Side-chain swaps in a minibinder against a helix-turn-helix protein

The target is a helix-turn-helix domain-containing protein from Cyanophyceae.

Target sequence: MSEAQQHQQLLELHNQMFMSPQDFSYRWGLSYEELAKICAISKSTAYHWLGGQASRREAGLPYQRIMAVADFLFTNAEVINPLLEQWHNSQPPN

Starting minibinder, 83 residues: SERERLAALLLAFFFSPEGQELLFKDAIEEGADDPDTPKTVEEAAKGFREWVMERLARKSGSIVSSSDEAEEAAAALLELLAQ

Modelled complex:
């Protein structure tokens, strides 16, 4: 499979991934301030995405895609980080 | 596994300008009516890059400090995961 074909597969997977801000923030323990940083939105918008208030706003699909991609990467970062710590701890201390 | 391989490829892709544009271009358009949101892909992707980078570089520190080092780190992680 060519590099261009792998790239296209990644885009197709990315375009099928959606995650609500409520699910994303709950799973990773995120504040609305952290959500705003990740999604490049105002703190006010992030607050309204997570609120149960009458003025609550729904997150658009482009933002849900960003959150789903981040969720996927955080899942693999969670697997990768213990392997790096195990490798580091097996080395002689300085 | 194939999931871990795809995650490494996605990480490498989204550290490139092309990947950041594809991920954030539509979000910038969606948020254009909010005056407090960034107007460029580079600025919009900054929080995403910093947060992802922090997770990957936690107490292992500054393994990844440039695009060349990021590519080497991704390749090393793929080899570790293949074992």
């Amino acid at each position: 499979m060519s590099e261009a074909q792998q790239h296209q597969q990644l885009l197709e997977l990315h375009n099928q991934m959606f995650m609500s801000p409520q699910d994303f923030s709950y799973r990773w323990g995120l504040s609305y301030e952290e959500l705003a940083k990740i999604c490049a939105i105002s703190k006010s918008t992030a607050y309204h995405w997570l609120g149960g208030q009458a003025s609550r706003r729904e997150a658009g699909l482009p933002y849900q895609r960003i959150m789903a991609v981040a969720d996927f990467l955080f899942t693999n970062a969670e697997v990768i980080n213990p392997l790096l710590e195990q490798w580091h701890n097996s080395q002689p201390p300085n | 596994s194939e999931r871990e391989r795809l995650a490494a490829l996605l990480l490498a892709f989204f550290f490139s300008p092309e990947g950041q544009e594809l991920l954030f271009k539509d979000a910038i358009e969606e948020g254009a009516d909010d005056p407090d949101t960034p107007k460029t892909v580079e600025e919009a992707a900054k929080g995403f890059r910093e947060w992802v980078m922090e997770r990957l570089a936690r107490k292992s520190g500054s393994i990844v400090s440039s695009s060349d080092e990021a590519e080497e780190a991704a390749a090393a992680l793929l080899e570790l995961l293949a074992q």

Every structure and every effect on binding described here comes from computation rather than experiment.

The first variant is F48Y+R58Y. In the binder's third helix, F48 rests against target A70 and L73, while R58 has no stable partner. All told, the variant is predicted to bind no differently, so the starting design remains the incumbent, the best so far and the base for the next swap. Y48 keeps the same neighbours and Y58 finds none, suggesting that the new hydroxyls have little to do.

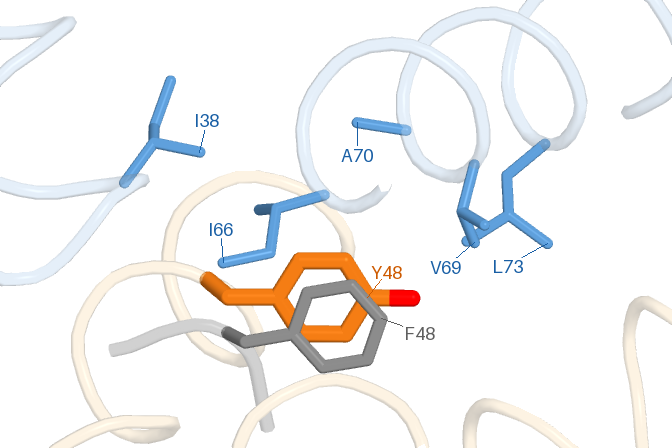
F48Y, with the old side chain in gray, the new one in orange, and target I38, I66, V69, A70 and L73 in blue. Only one of the repeated predictions is pictured each time, with dashes for its possible hydrogen bonds; the description keeps to bonds found in a majority of the models.

D36L replaces a loop aspartate that only grazes target S42. Predicted affinity is maintained, and the incumbent stays. The leucine settles against S42, but a small polar serine probably offers it little surface to bury.

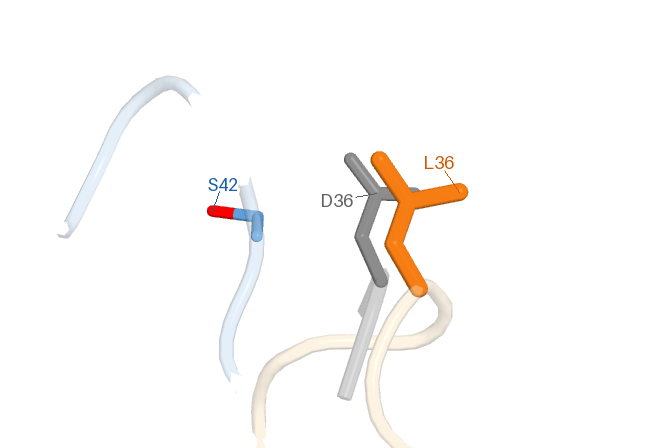
D36L beside target S42.

A7M+L9R alters the first helix, where A7 touches target F72 and N76, and L9 brushes target Q6 and L10. With both installed, the design is expected to be an equivalent binder, and neither is kept. Methionine extends to target V79 and I80, while arginine forms a salt bridge with target E3 and a hydrogen bond with Q6. Extra contacts need not bring a net gain, perhaps because ordering flexible side chains has a cost.

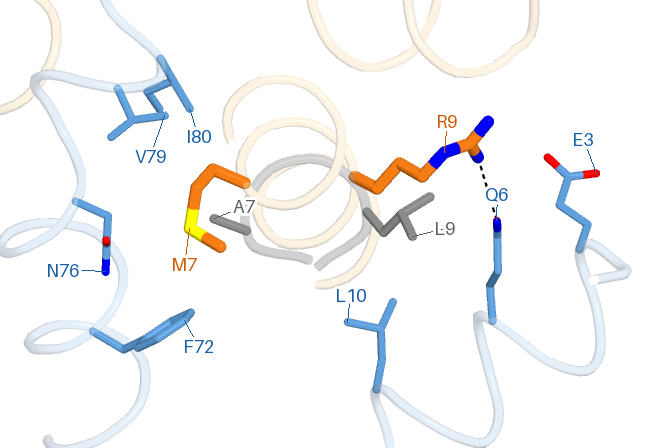
A7M+L9R with target E3, Q6, L10, F72, N76, V79 and I80.

In G31Q+L77I, the original glycine makes a backbone hydrogen bond to target Y63, and the leucine lies against target L84. Overall, modelled binding is about the same, and the pair is set aside. Glutamine hydrogen-bonds to Y63 and the backbone of target A40, and isoleucine meets target L83 and L84. Binder E30 loses its contact with Y63, which may offset these additions.

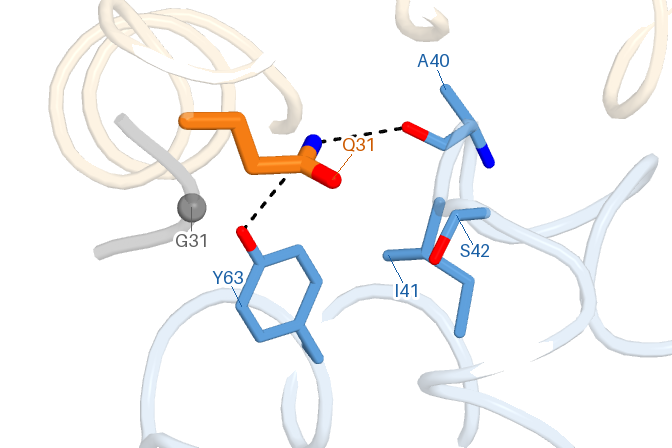
G31Q among target A40, I41, S42 and Y63.

R58K exchanges one positive residue for another at a third-helix site with no lasting target contact. Computed affinity holds level, as does the incumbent's place. Lysine finds no steady partner either, which likely explains the indifference.

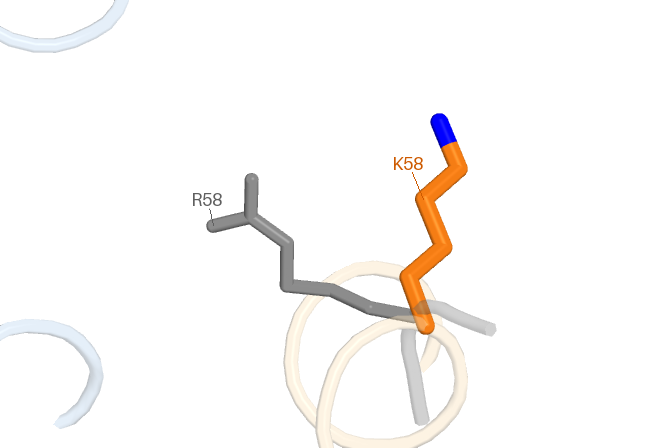
R58K, with the old binder overlaid on the new pose and no target residue near enough to draw.

R3L replaces a first-helix arginine that skims target F72 and N76. With leucine installed, the binder is predicted to be equivalent, and the swap is dropped. Leucine only just reaches N76, so it seems too peripheral to bury much surface.

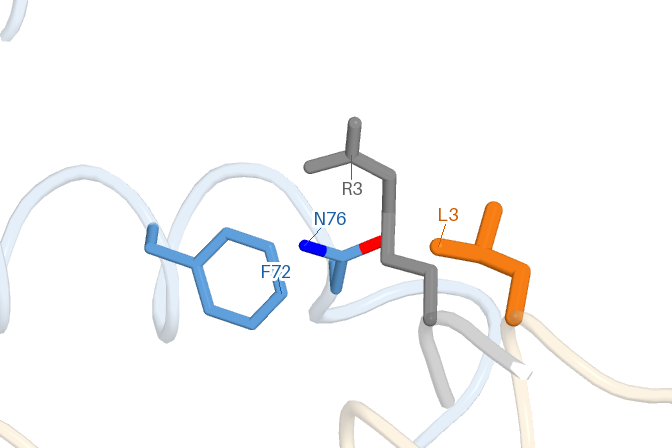
R3L near target F72 and N76.

Next door, E4N removes the charge from a residue in marginal contact with target V79. On balance, the variant is expected to bind like the incumbent, which stands. Asparagine rests against V79, but a polar amide presumably gains little from a valine.

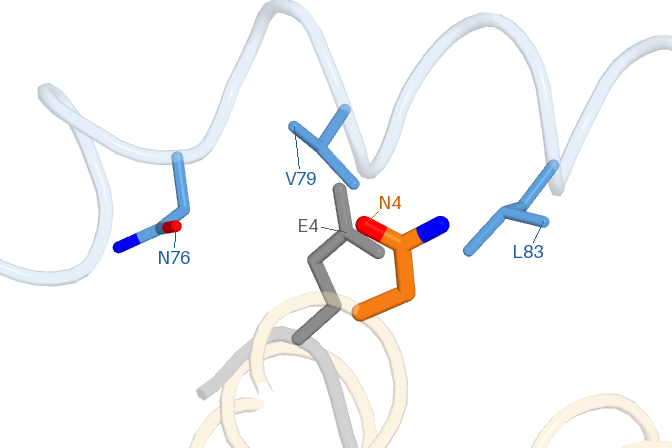
E4N with target N76, V79 and L83.

L11F places an aromatic ring in the first helix, where leucine touches target L73. Predicted affinity increases, and this variant becomes the incumbent. Phenylalanine reaches target I80 and L84, while binder V52 picks up contact with L73. The larger side chain probably fills the space beside these hydrophobic helical residues more completely.

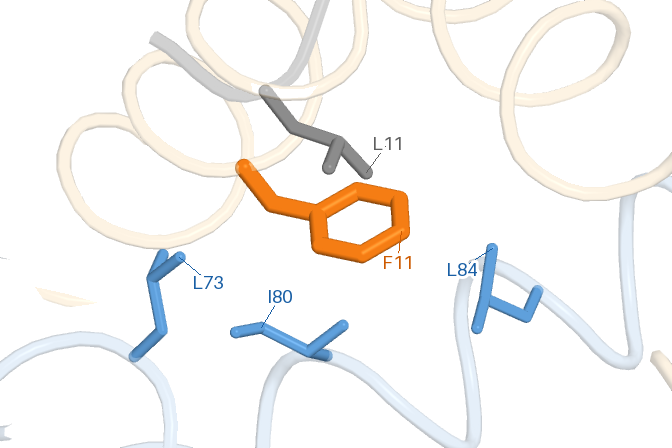
L11F with target L73, I80 and L84.

F14Y adds a hydroxyl to a first-helix ring lying against target H14 and V69. With it installed, the design is predicted to be a superior binder, and it takes over as incumbent. Tyrosine keeps the V69 contact and hydrogen-bonds to the target histidine. A ring with a polar tip appears well matched to a site that is part hydrophobic and part polar.

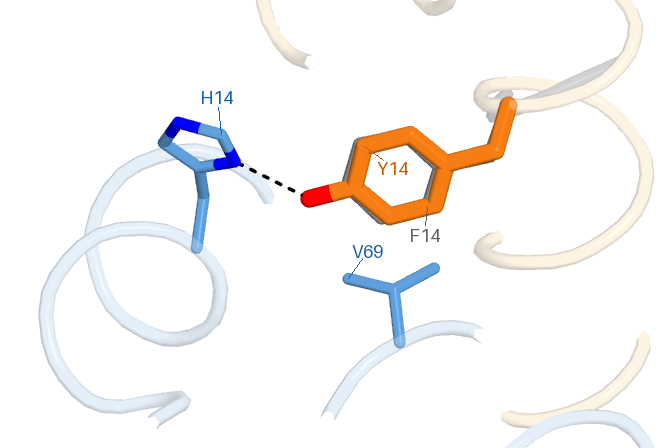
F14Y beside target H14 and V69.

W51H+I63F changes two regions. W51, in the third helix, contacts target F24, W28, L30, I38 and A70, while the binder's loop residue I63 touches target E85 and H88. Taken together, the swaps leave computed binding about the same and are not retained. Histidine merely brushes target K37 and I38, whereas phenylalanine adds target L84, and binder F48 and V52 change partners. A loss and a gain may cancel, or both swaps may be nearly neutral.

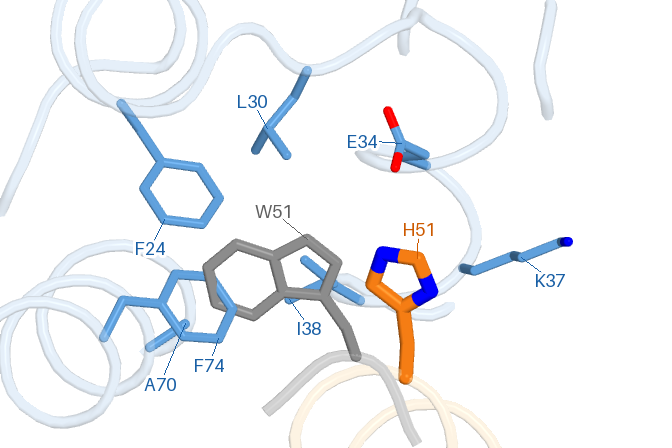
W51H with target F24, L30, E34, K37, I38, A70 and F74.

E72R reverses a charge in the fourth helix, where glutamate leans on target W87. Modelled affinity is maintained, leaving the incumbent in place. Arginine leans on the same ring, suggesting that this contact cares little about the sign of the charge.

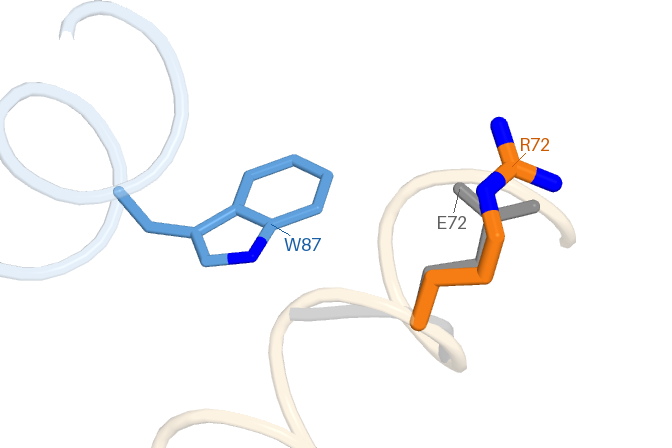
E72R beside target W87.

Y14N substitutes a small amide for the tyrosine that hydrogen-bonds to target H14 and touches target V69. With asparagine installed, the design is expected to be a far inferior binder, so tyrosine stays. Asparagine still makes the hydrogen bond and still reaches V69, although some contacts elsewhere disappear, including that of binder V52 with target A70. The hydrogen bond alone is evidently insufficient. Comparing all three residues tried here suggests that the ring supplies important bulk and the hydroxyl improves on it.

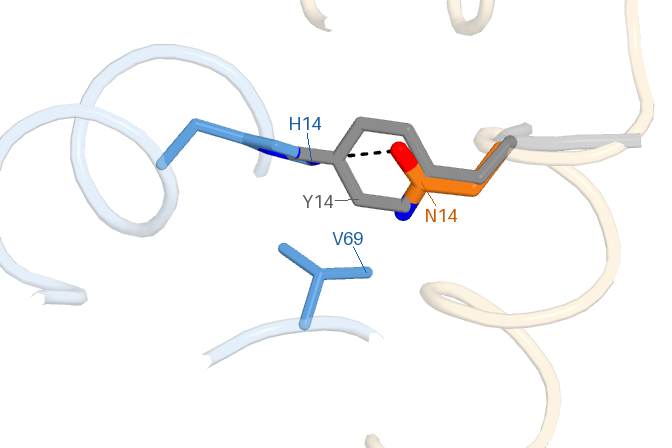
Y14N beside target H14 and V69.

I63K puts a charge in the loop where isoleucine meets target E85 and H88. All told, the variant is predicted to bind no differently, and it is not adopted. Lysine makes no persistent contact, even with the oppositely charged E85, so the isoleucine's packing probably contributes little.

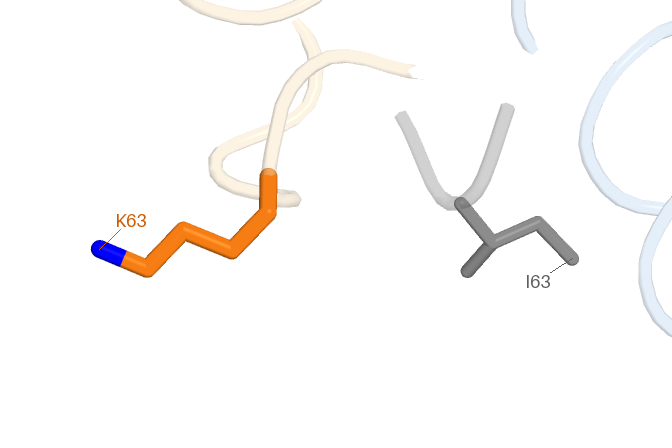
I63K, with the old binder superimposed on the new pose and no target residue within drawing range.

In A8F+L23V, the first-helix alanine scarcely reaches target L83, while the second-helix leucine sits against target R65, I66 and V69. Predicted affinity decreases, and the incumbent stands. Phenylalanine now rests on L83, but valine retains only I66, and binder W51 loses target W28 and A70. The shorter valine may underfill its site, or the new ring may shift the fit; the two effects cannot be separated here.

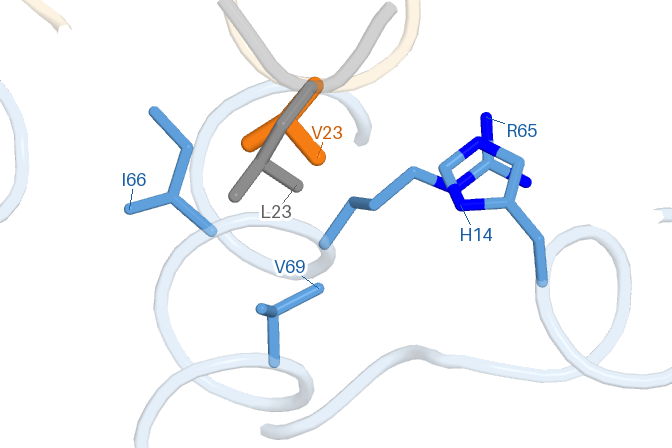
L23V with target H14, R65, I66 and V69.

W51H+S65L again replaces the tryptophan that contacts target F24, W28, L30, I38 and A70, this time along with a loop serine that has no regular partner. With both installed, the design is predicted to be a far superior binder and becomes the incumbent. Leucine nestles against target L84, W87 and H88, histidine touches target K37, and binder F48 shifts to target I38 and I66. Covering a largely hydrophobic patch with leucine is a plausible explanation, since the earlier pair containing W51H brings no gain. Neither swap is tested alone, however, so the credit belongs to the pair.

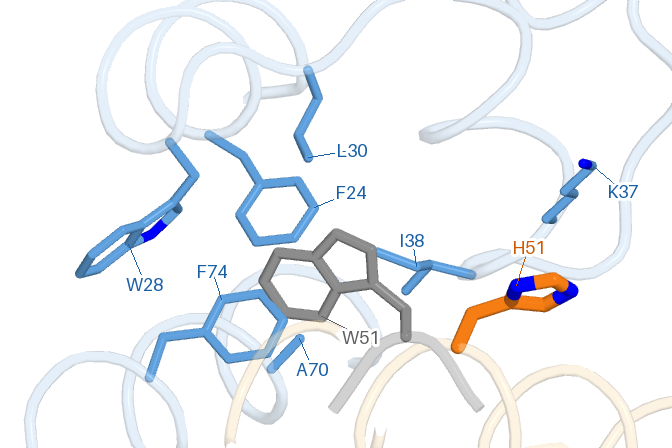
W51H with target F24, W28, L30, K37, I38, A70 and F74.

K59L replaces a third-helix lysine lying along target W28 and A77. Overall, the variant is computed to bind about as strongly, and lysine is retained. Leucine keeps both neighbours and adds target F74, but binder R55 and S62 each lose a contact. The hydrocarbon stem of lysine may already provide adequate packing.

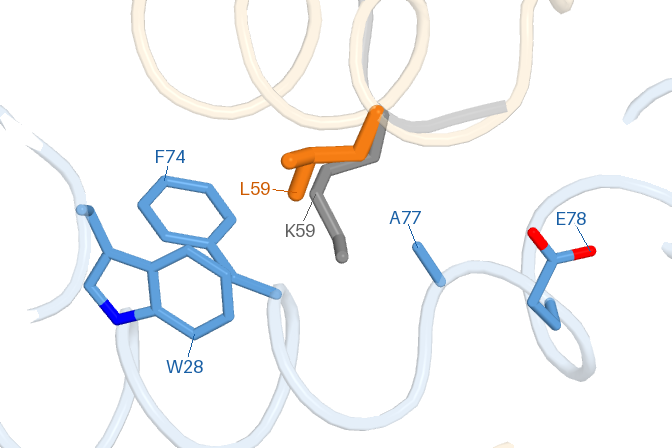
K59L with target W28, F74, A77 and E78.

H51M exchanges the histidine touching target K37 for a flexible, nonpolar side chain. Expected affinity is maintained, and the incumbent is unchanged. Methionine contacts target E34, K37 and I38, and binder E50 forms a salt bridge with K37. These added contacts do not explain the flat result.

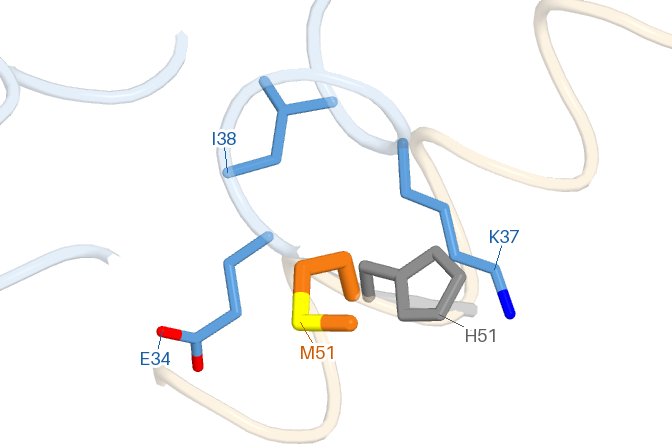
H51M with target E34, K37 and I38.

The best design overall carries L11F+F14Y+W51H+S65L. Its interface is modelled with confidence, and it is predicted to bind far better than the starting design.

Final sequence: SERERLAALLFAFYFSPEGQELLFKDAIEEGADDPDTPKTVEEAAKGFREHVMERLARKSGSIVLSSDEAEEAAAALLELLAQ

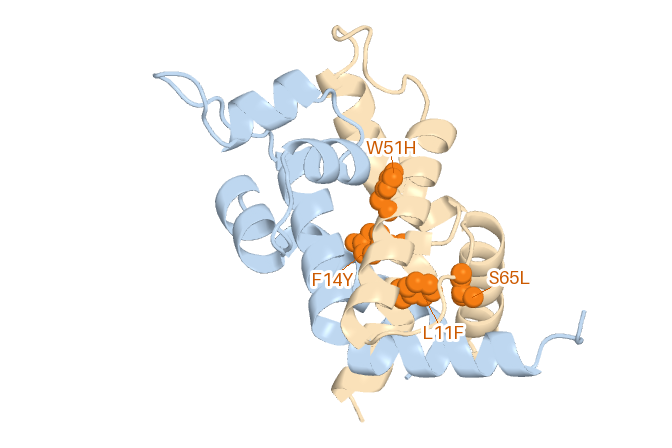
The final complex, with the target in pale blue, the binder in pale orange, and side chains that differ from the start as orange spheres.

Against this target, the predictions favor hydrophobic coverage of the helical surface running from target L73 through I80 and L84 to W87 and H88. Phenylalanine at binder position 11 covers one part, and leucine at 65, introduced together with histidine at 51, covers another. At binder position 14 they favor tyrosine, which offers a ring to target V69 and a hydrogen bond to target H14. Nonpolar binder residues L23, F48, V52 and L56 fill out the modelled interface around target I38, I66 and F74, although their individual contributions are untested.

The predictions argue against shrinking binder position 14 to asparagine, even with its hydrogen bond intact, and against combining phenylalanine at 8 with valine at 23. They are largely indifferent to the single swaps tried at binder positions 3, 4, 36, 58, 59, 63 and 72, and accept methionine as readily as histidine at 51. What they favor is a side chain whose size and chemistry suit its patch of the target, more than one that simply adds contacts.